# Changing a minibinder against yeast Hsp42

The target is the sHSP domain of heat shock protein 42 from Saccharomyces cerevisiae.

Target sequence: RMDLPFSPEVNVYDTEDTYVVVLALPGANSRAFHIDYHPSSHEMLIKGKIEDRVGIDEKFLKITELKYGAFERTVKFPVLPRIKDEEIKATYNNGLLQIKVPKIVNDTEKPKPKKRIAIE

Starting binder sequence: STETFDLRKAEKSKKDDIIKIKGIIILDGKDETVYINLDLKKRTAQHLPSPDSNMNFSPMKLSNLSDKGFDLTAGGVTYRLRFRN

The predicted pose of the binder on its target:
Amino acid sequence: RMDLPFSPEVNVYDTEDTYVVVLALPGANSRAFHIDYHPSSHEMLIKGKIEDRVGIDEKFLKITELKYGAFERTVKFPVLPRIKDEEIKATYNNGLLQIKVPKIVNDTEKPKPKKRIAIE
Amino acid sequence: STETFDLRKAEKSKKDDIIKIKGIIILDGKDETVYINLDLKKRTAQHLPSPDSNMNFSPMKLSNLSDKGFDLTAGGVTYRLRFRN
Repeated sequence: RMDLPFSPEVNVYDTEDTYVVVLALPGANSRAFHIDYHPSSHEMLIKGKIEDRVGIDEKFLKITELKYGAFERTVKFPVLPRIKDEEIKATYNNGLLQIKVPKIVNDTEKPKPKKRIAIE
Repeated sequence: STETFDLRKAEKSKKDDIIKIKGIIILDGKDETVYINLDLKKRTAQHLPSPDSNMNFSPMKLSNLSDKGFDLTAGGVTYRLRFRN
């Protein structure tokens, strides 16, 4: 028996300077969200869990359409323009997880090269 | 600022005023397949995450289109793609 995570529905908004990813996750614990961006694949992985907190005996349940338990969702972005992956921010209000992914649209906001410190 | 890429193995198809391009660039030391739709009438381009994307991504400005390549601009950042076989 496999307990596979469910895939929540998502909206992706593409503005001139930002991608905004929105998920409806009613009843989730926002402290348990994991949001990872993978630069090598240009993918964002969103994980978490929705607990059933209604507490009504299951014997009375007649229609079962709500999804509970672990969830995972992947969102793929275009390779260009480049994004500011160090400035990704998320908020969770009113059951909506909103993730803002800024694009690099300013000359002074180039990705910084990795810095190596010499050890003597 | 301008960042230049060699766009290798470019496959182009044209219908009306749209050129669809699939090719390969090196981004941060790795081969990346890119899908770019050029709109010749609007002089814009969309960079798509896959060939079948149904997302309507914000277009970049298209300029300097020739047999040697093209430029895509988002705000103050220009990406110069040079055709290389």

All structures and changes in binding described here are computed predictions, not laboratory measurements.

## K30E + H47V

With K30E + H47V, the modelled interaction gets much stronger, and this variant becomes the parent sequence. On binder strand 5, Val47 rests against the target's Pro78 and Leu80, as His47 did, and a nonpolar side chain plausibly suits them better. On strand 4, Lys30 only grazed target Ser40, and Glu30 has no lasting contact. Neither change is tested alone, so the credit cannot be divided.

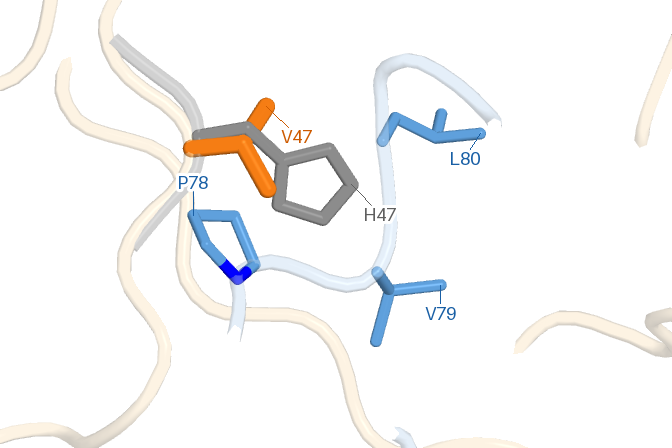
H47V beside target Pro78, Val79 and Leu80, with the old side chain gray, the new one orange and target residues blue. Dashes in these pictures mark polar contacts in a single prediction; the discussion ignores those that don't recur across predictions.

## D28Y + V47Y + Y79Q

D28Y + V47Y + Y79Q makes the modelled interaction much weaker, so the parent sequence stays. In the parent, loop residue Asp28 forms a salt bridge with target Arg82, and Val47 meets target Pro78 and Leu80. Tyr79, on binder strand 8, covers target Leu80, Pro81 and Arg82. The variant cannot be placed reliably on the target, so lost charge, crowding and lost aromatic surface are only possible causes.

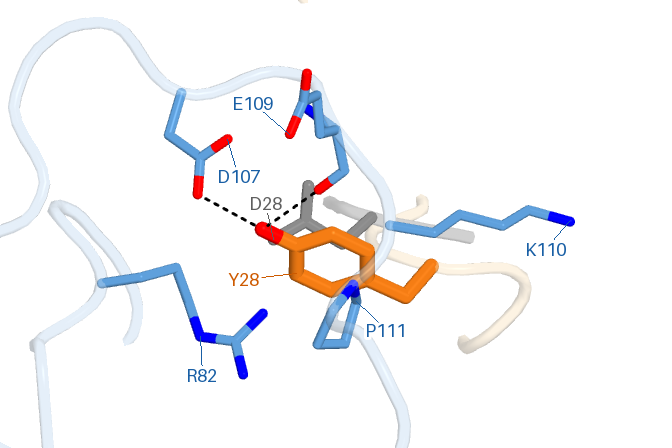
D28Y, with the old binder overlaid on the new pose, near target Arg82, Asp107 and Glu109.

## L48V

L48V leaves the modelled interaction about the same and is not kept. Both leucine and valine at this strand 5 position merely brush target Pro78, so shortening the side chain probably costs little.

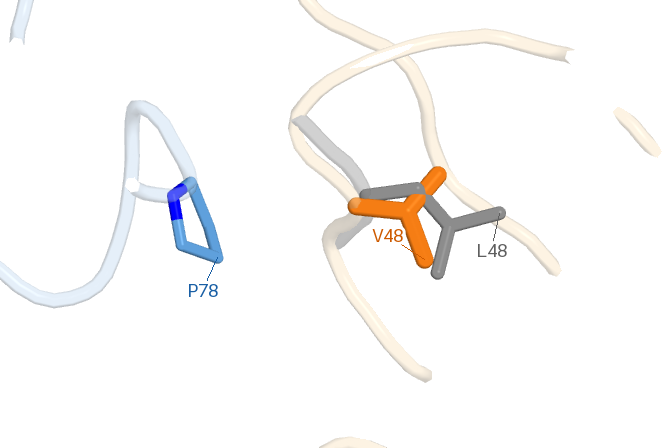
L48V beside target Pro78.

## V47M + L48I + V77L

The modelled interaction holds roughly steady with V47M + L48I + V77L, and the parent sequence stands. Binder Met47 adds contact with target Val79, while Ile48 has no stable partner. On strand 8, Leu77 extends beyond valine's contacts with target Ile104 and Val105 to reach Asn106 and Asp107. Hydrogen bonds from binder Ser1 and Ser58 disappear, perhaps offsetting these gains.

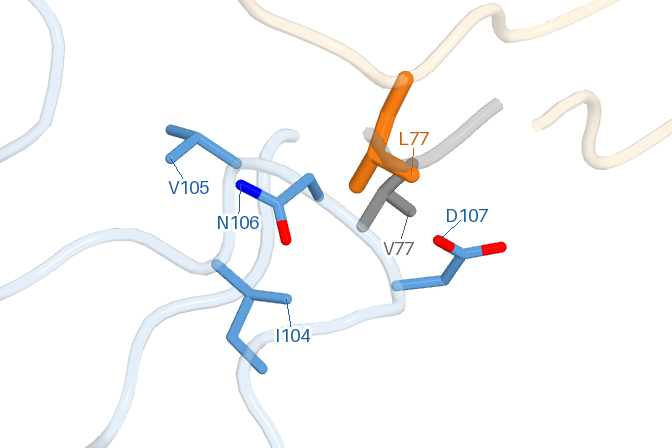
V77L beside target Ile104, Val105, Asn106 and Asp107.

## L27Q

L27Q makes little difference to the modelled interaction and is set aside. On binder strand 3, glutamine keeps leucine's contact with target Arg82 and adds a hydrogen bond to it. However, binder Phe5 and Met60 lose touch with target Leu80. A new hydrogen bond need not bring a net gain, since polar groups also bond well to water.

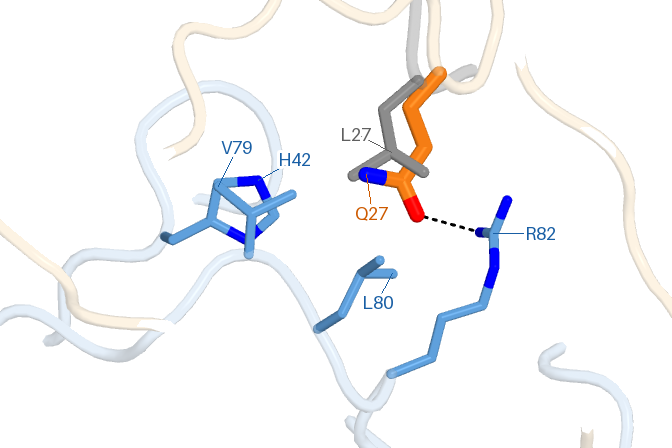
L27Q among target His42, Val79, Leu80 and Arg82.

## V47M

On its own, V47M weakens the modelled interaction, so valine stays. Methionine retains target Pro78 and Leu80 and adds Val79, but binder Met60 and Ala74 lose their contacts with target Leu80 and Pro81, respectively. The longer side chain may disturb the surrounding fit. If so, L48I or V77L may have masked that cost earlier.

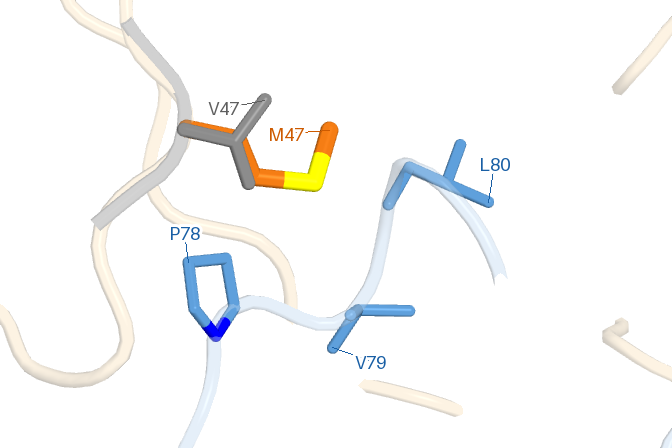
V47M beside target Pro78, Val79 and Leu80.

## A74W

The modelled interaction gets slightly stronger with A74W, which joins the parent sequence. On binder strand 7, alanine touched only target Pro81. Tryptophan also reaches the target's Glu16 and Lys103 and hydrogen-bonds to the Glu16 backbone. Its broad ring and NH donor seem suited to this partly polar patch. Nearby, a backbone hydrogen bond from binder Gly75 to target Asn106 replaces one from binder Gly76 to target Val105.

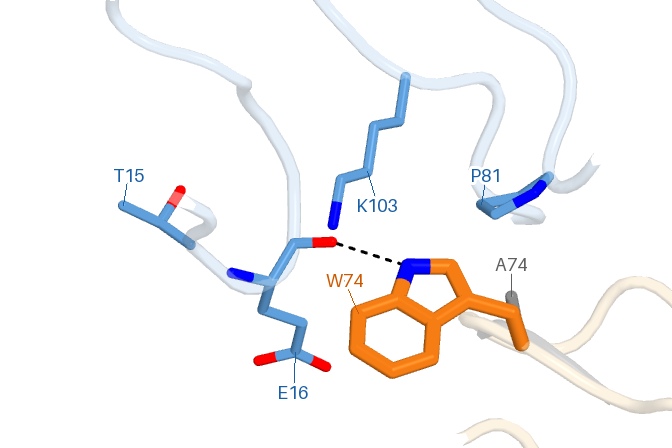
A74W among target Thr15, Glu16, Pro81 and Lys103.

## G75L + Y79F

G75L + Y79F strengthens the modelled interaction, and both changes carry forward. In a binder loop, Leu75 keeps glycine's backbone bond to target Asn106 and adds contacts with target Glu16, Val105 and Glu109. Binder Phe79 covers the same residues as tyrosine but lacks its hydrogen bond to the target's Arg82 backbone. Elsewhere, binder Val47 gains a backbone hydrogen bond with target Val79. Either change could be responsible.

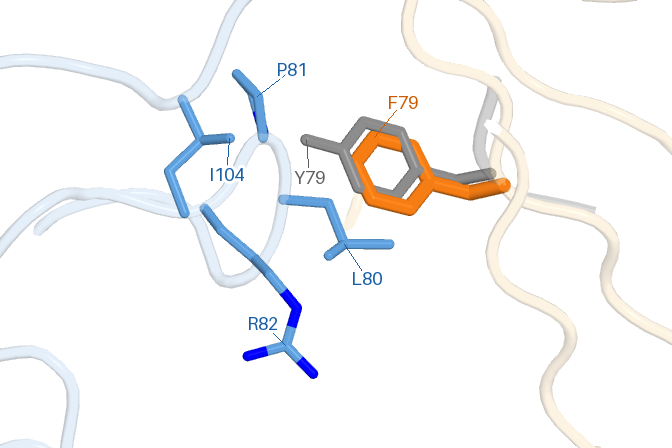
Y79F beside target Leu80, Pro81, Arg82 and Ile104.

## V34I + W74F

With V34I + W74F, the modelled interaction gets weaker, and the pair is dropped. On binder strand 4, Ile34 adds target Leu80 to valine's contact with Val79. Binder Phe74 still lies against target Glu16 and Pro81, but the hydrogen bond to Glu16 is gone, as is the backbone bond between binder Val47 and target Val79. The missing ring NH, the extra bulk at position 34, or both may matter.

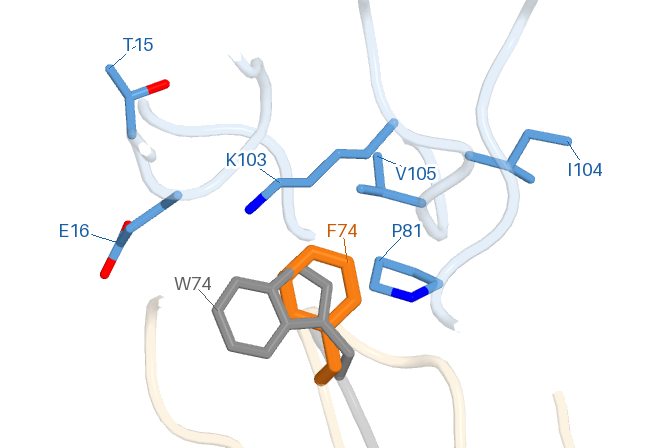
W74F among target Glu16, Pro81, Lys103 and Val105.

## D28E + V34E

A much weaker modelled interaction follows D28E + V34E, leaving the parent sequence in place. Binder Glu28 forms a salt bridge with target Lys112, whereas Asp28 paired with Arg82. Binder Glu34 puts a charge against the target's nonpolar Val79 and Leu80, and binder Val47 loses its hold on Val79. Shielding a charge from water is usually costly, though the switched salt bridge could also contribute.

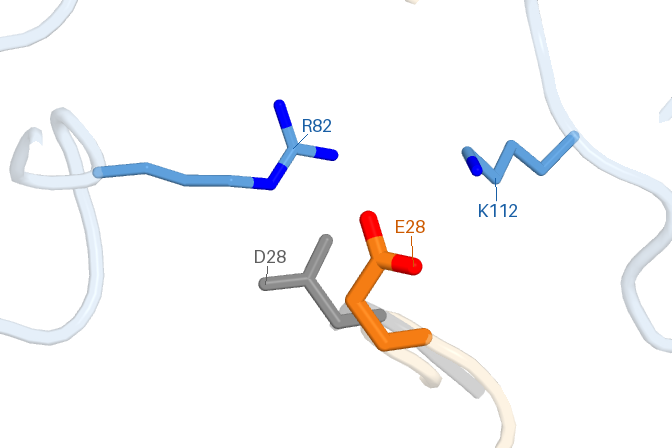
D28E, with the old binder overlaid on the new pose, near target Arg82 and Lys112.

## L48F + L75G + F79Y

L48F + L75G + F79Y gives a stronger modelled interaction and becomes the parent sequence. Binder Gly75 gives up leucine's side-chain contacts, Tyr79 regains its bond to the target's Arg82 backbone, and Phe48 takes over leucine's contact with target Pro78.

Two of these changes undo G75L + Y79F, so this variant differs from the earlier A74W parent only by L48F. That isolates Phe48 as helpful, perhaps because aromatic rings stack well against proline.

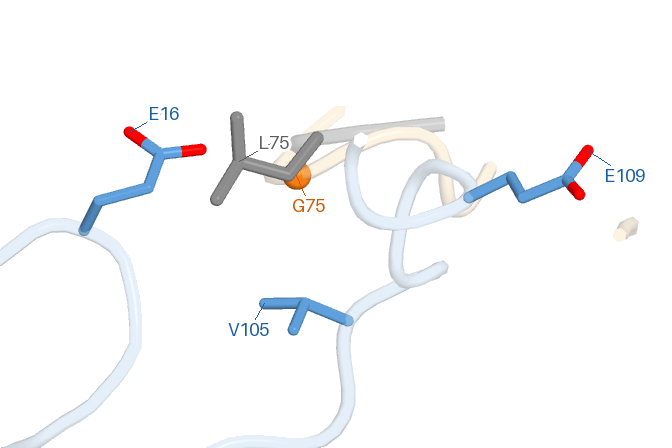
L75G beside target Glu16, Val105 and Glu109.

## P49I

P49I weakens the modelled interaction and is discarded. In a binder loop, Pro49 touches target His42, Lys76 and Val79, whereas isoleucine keeps only His42. Neighbouring binder Ser50 also loses its hydrogen bond to target Lys76. Proline's rigid ring probably holds this loop in a shape that fits.

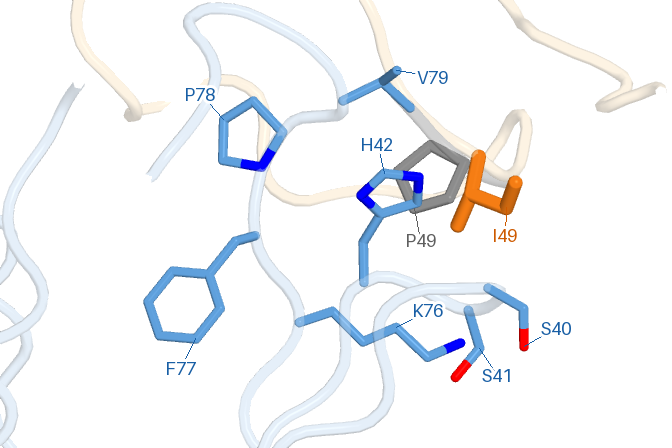
P49I among target His42, Lys76, Phe77, Pro78 and Val79.

## W74Q + G76S

The modelled interaction gets much weaker with W74Q + G76S, and neither change is kept. Binder Gln74 preserves the bond to the target's Glu16 backbone but loses tryptophan's packing against Glu16 and Lys103. Loop residue Ser76 bonds to target Val105 and Asp107, where glycine bonded to Asn106. Binder Val47 also parts from target Val79. The new polar contacts apparently cannot make up for the lost ring or the rearranged loop contacts.

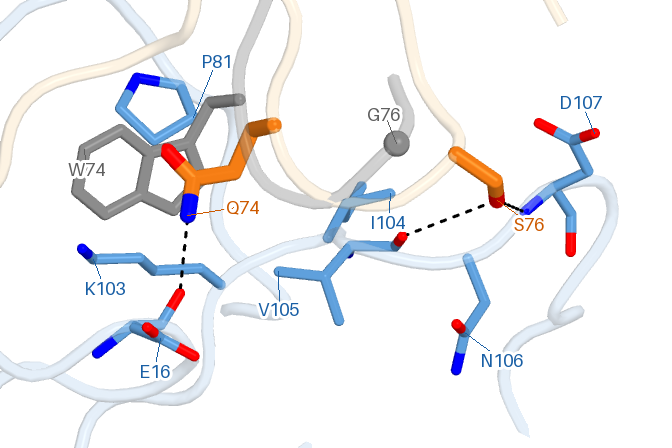
W74Q + G76S among target Glu16, Pro81, Lys103, Val105, Asn106 and Asp107.

## F57Y

After F57Y, the modelled interaction is essentially unchanged, so phenylalanine stays. In this binder loop, either ring lies against target Val12, Asp14, Tyr19, Phe77 and Pro78. Tyrosine also touches target Lys76 and hydrogen-bonds to its backbone without evident benefit, suggesting that the shared ring does most of the work.

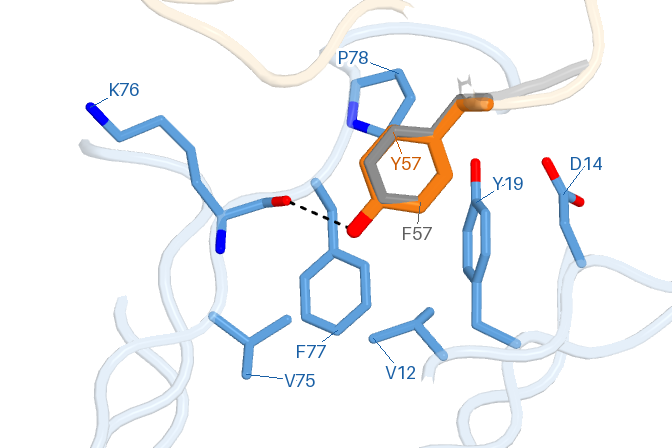
F57Y among target Val12, Asp14, Tyr19, Lys76, Phe77 and Pro78.

## K14F + L27F

K14F + L27F greatly weakens the modelled interaction and is not adopted. Binder position 14, on strand 2, has no lasting target contact with either side chain. Binder Phe27 keeps leucine's contact with target Arg82 and spreads onto His42 and Val79. Meanwhile, binder Glu32 loses its packing against target His42, and binder Val34 and Val47 lose contacts with target Val79. The ring may displace its neighbours, but an effect of K14F on the binder's fold cannot be excluded.

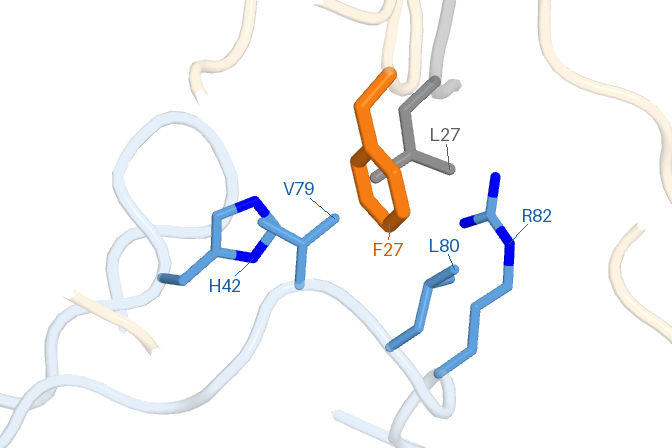
L27F among target His42, Val79, Leu80 and Arg82.

## K30E + H47V + L48F + A74W

The best design overall carries K30E + H47V + L48F + A74W. Its modelled interaction is much stronger than the starting binder's, and its interface is predicted with confidence.

Final binder sequence: STETFDLRKAEKSKKDDIIKIKGIIILDGEDETVYINLDLKKRTAQVFPSPDSNMNFSPMKLSNLSDKGFDLTWGGVTYRLRFRN

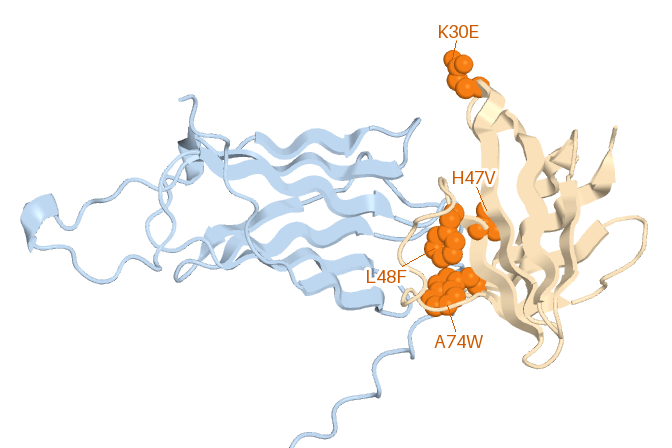
The final complex, with the target pale blue, the binder pale orange and side chains that differ from the start as orange spheres.

The predictions favor a binder that covers the target's nonpolar stretch from Pro78 to Pro81 with well-fitted side chains. On the binder, this means compact valines at 34 and 47, phenylalanine at 48, and an aromatic ring at 79. Tryptophan at 74 adds a little, offering both packing and a hydrogen bond to target Glu16. Around this core, the favored binder keeps proline at 49, phenylalanine or tyrosine at 57, glycine at 76, and Asp28 paired with target Arg82. The evidence for positions 28, 34, 76 and 79 comes only from combined changes.

The predictions disfavor methionine as a lone change at binder position 47 and isoleucine at 49. Less certainly, they argue against a charge at 34, a bulky ring at 27, and replacing Trp74. Added contacts do not reliably strengthen the modelled interaction, especially when they come at the expense of the backbone hydrogen bond between binder Val47 and target Val79.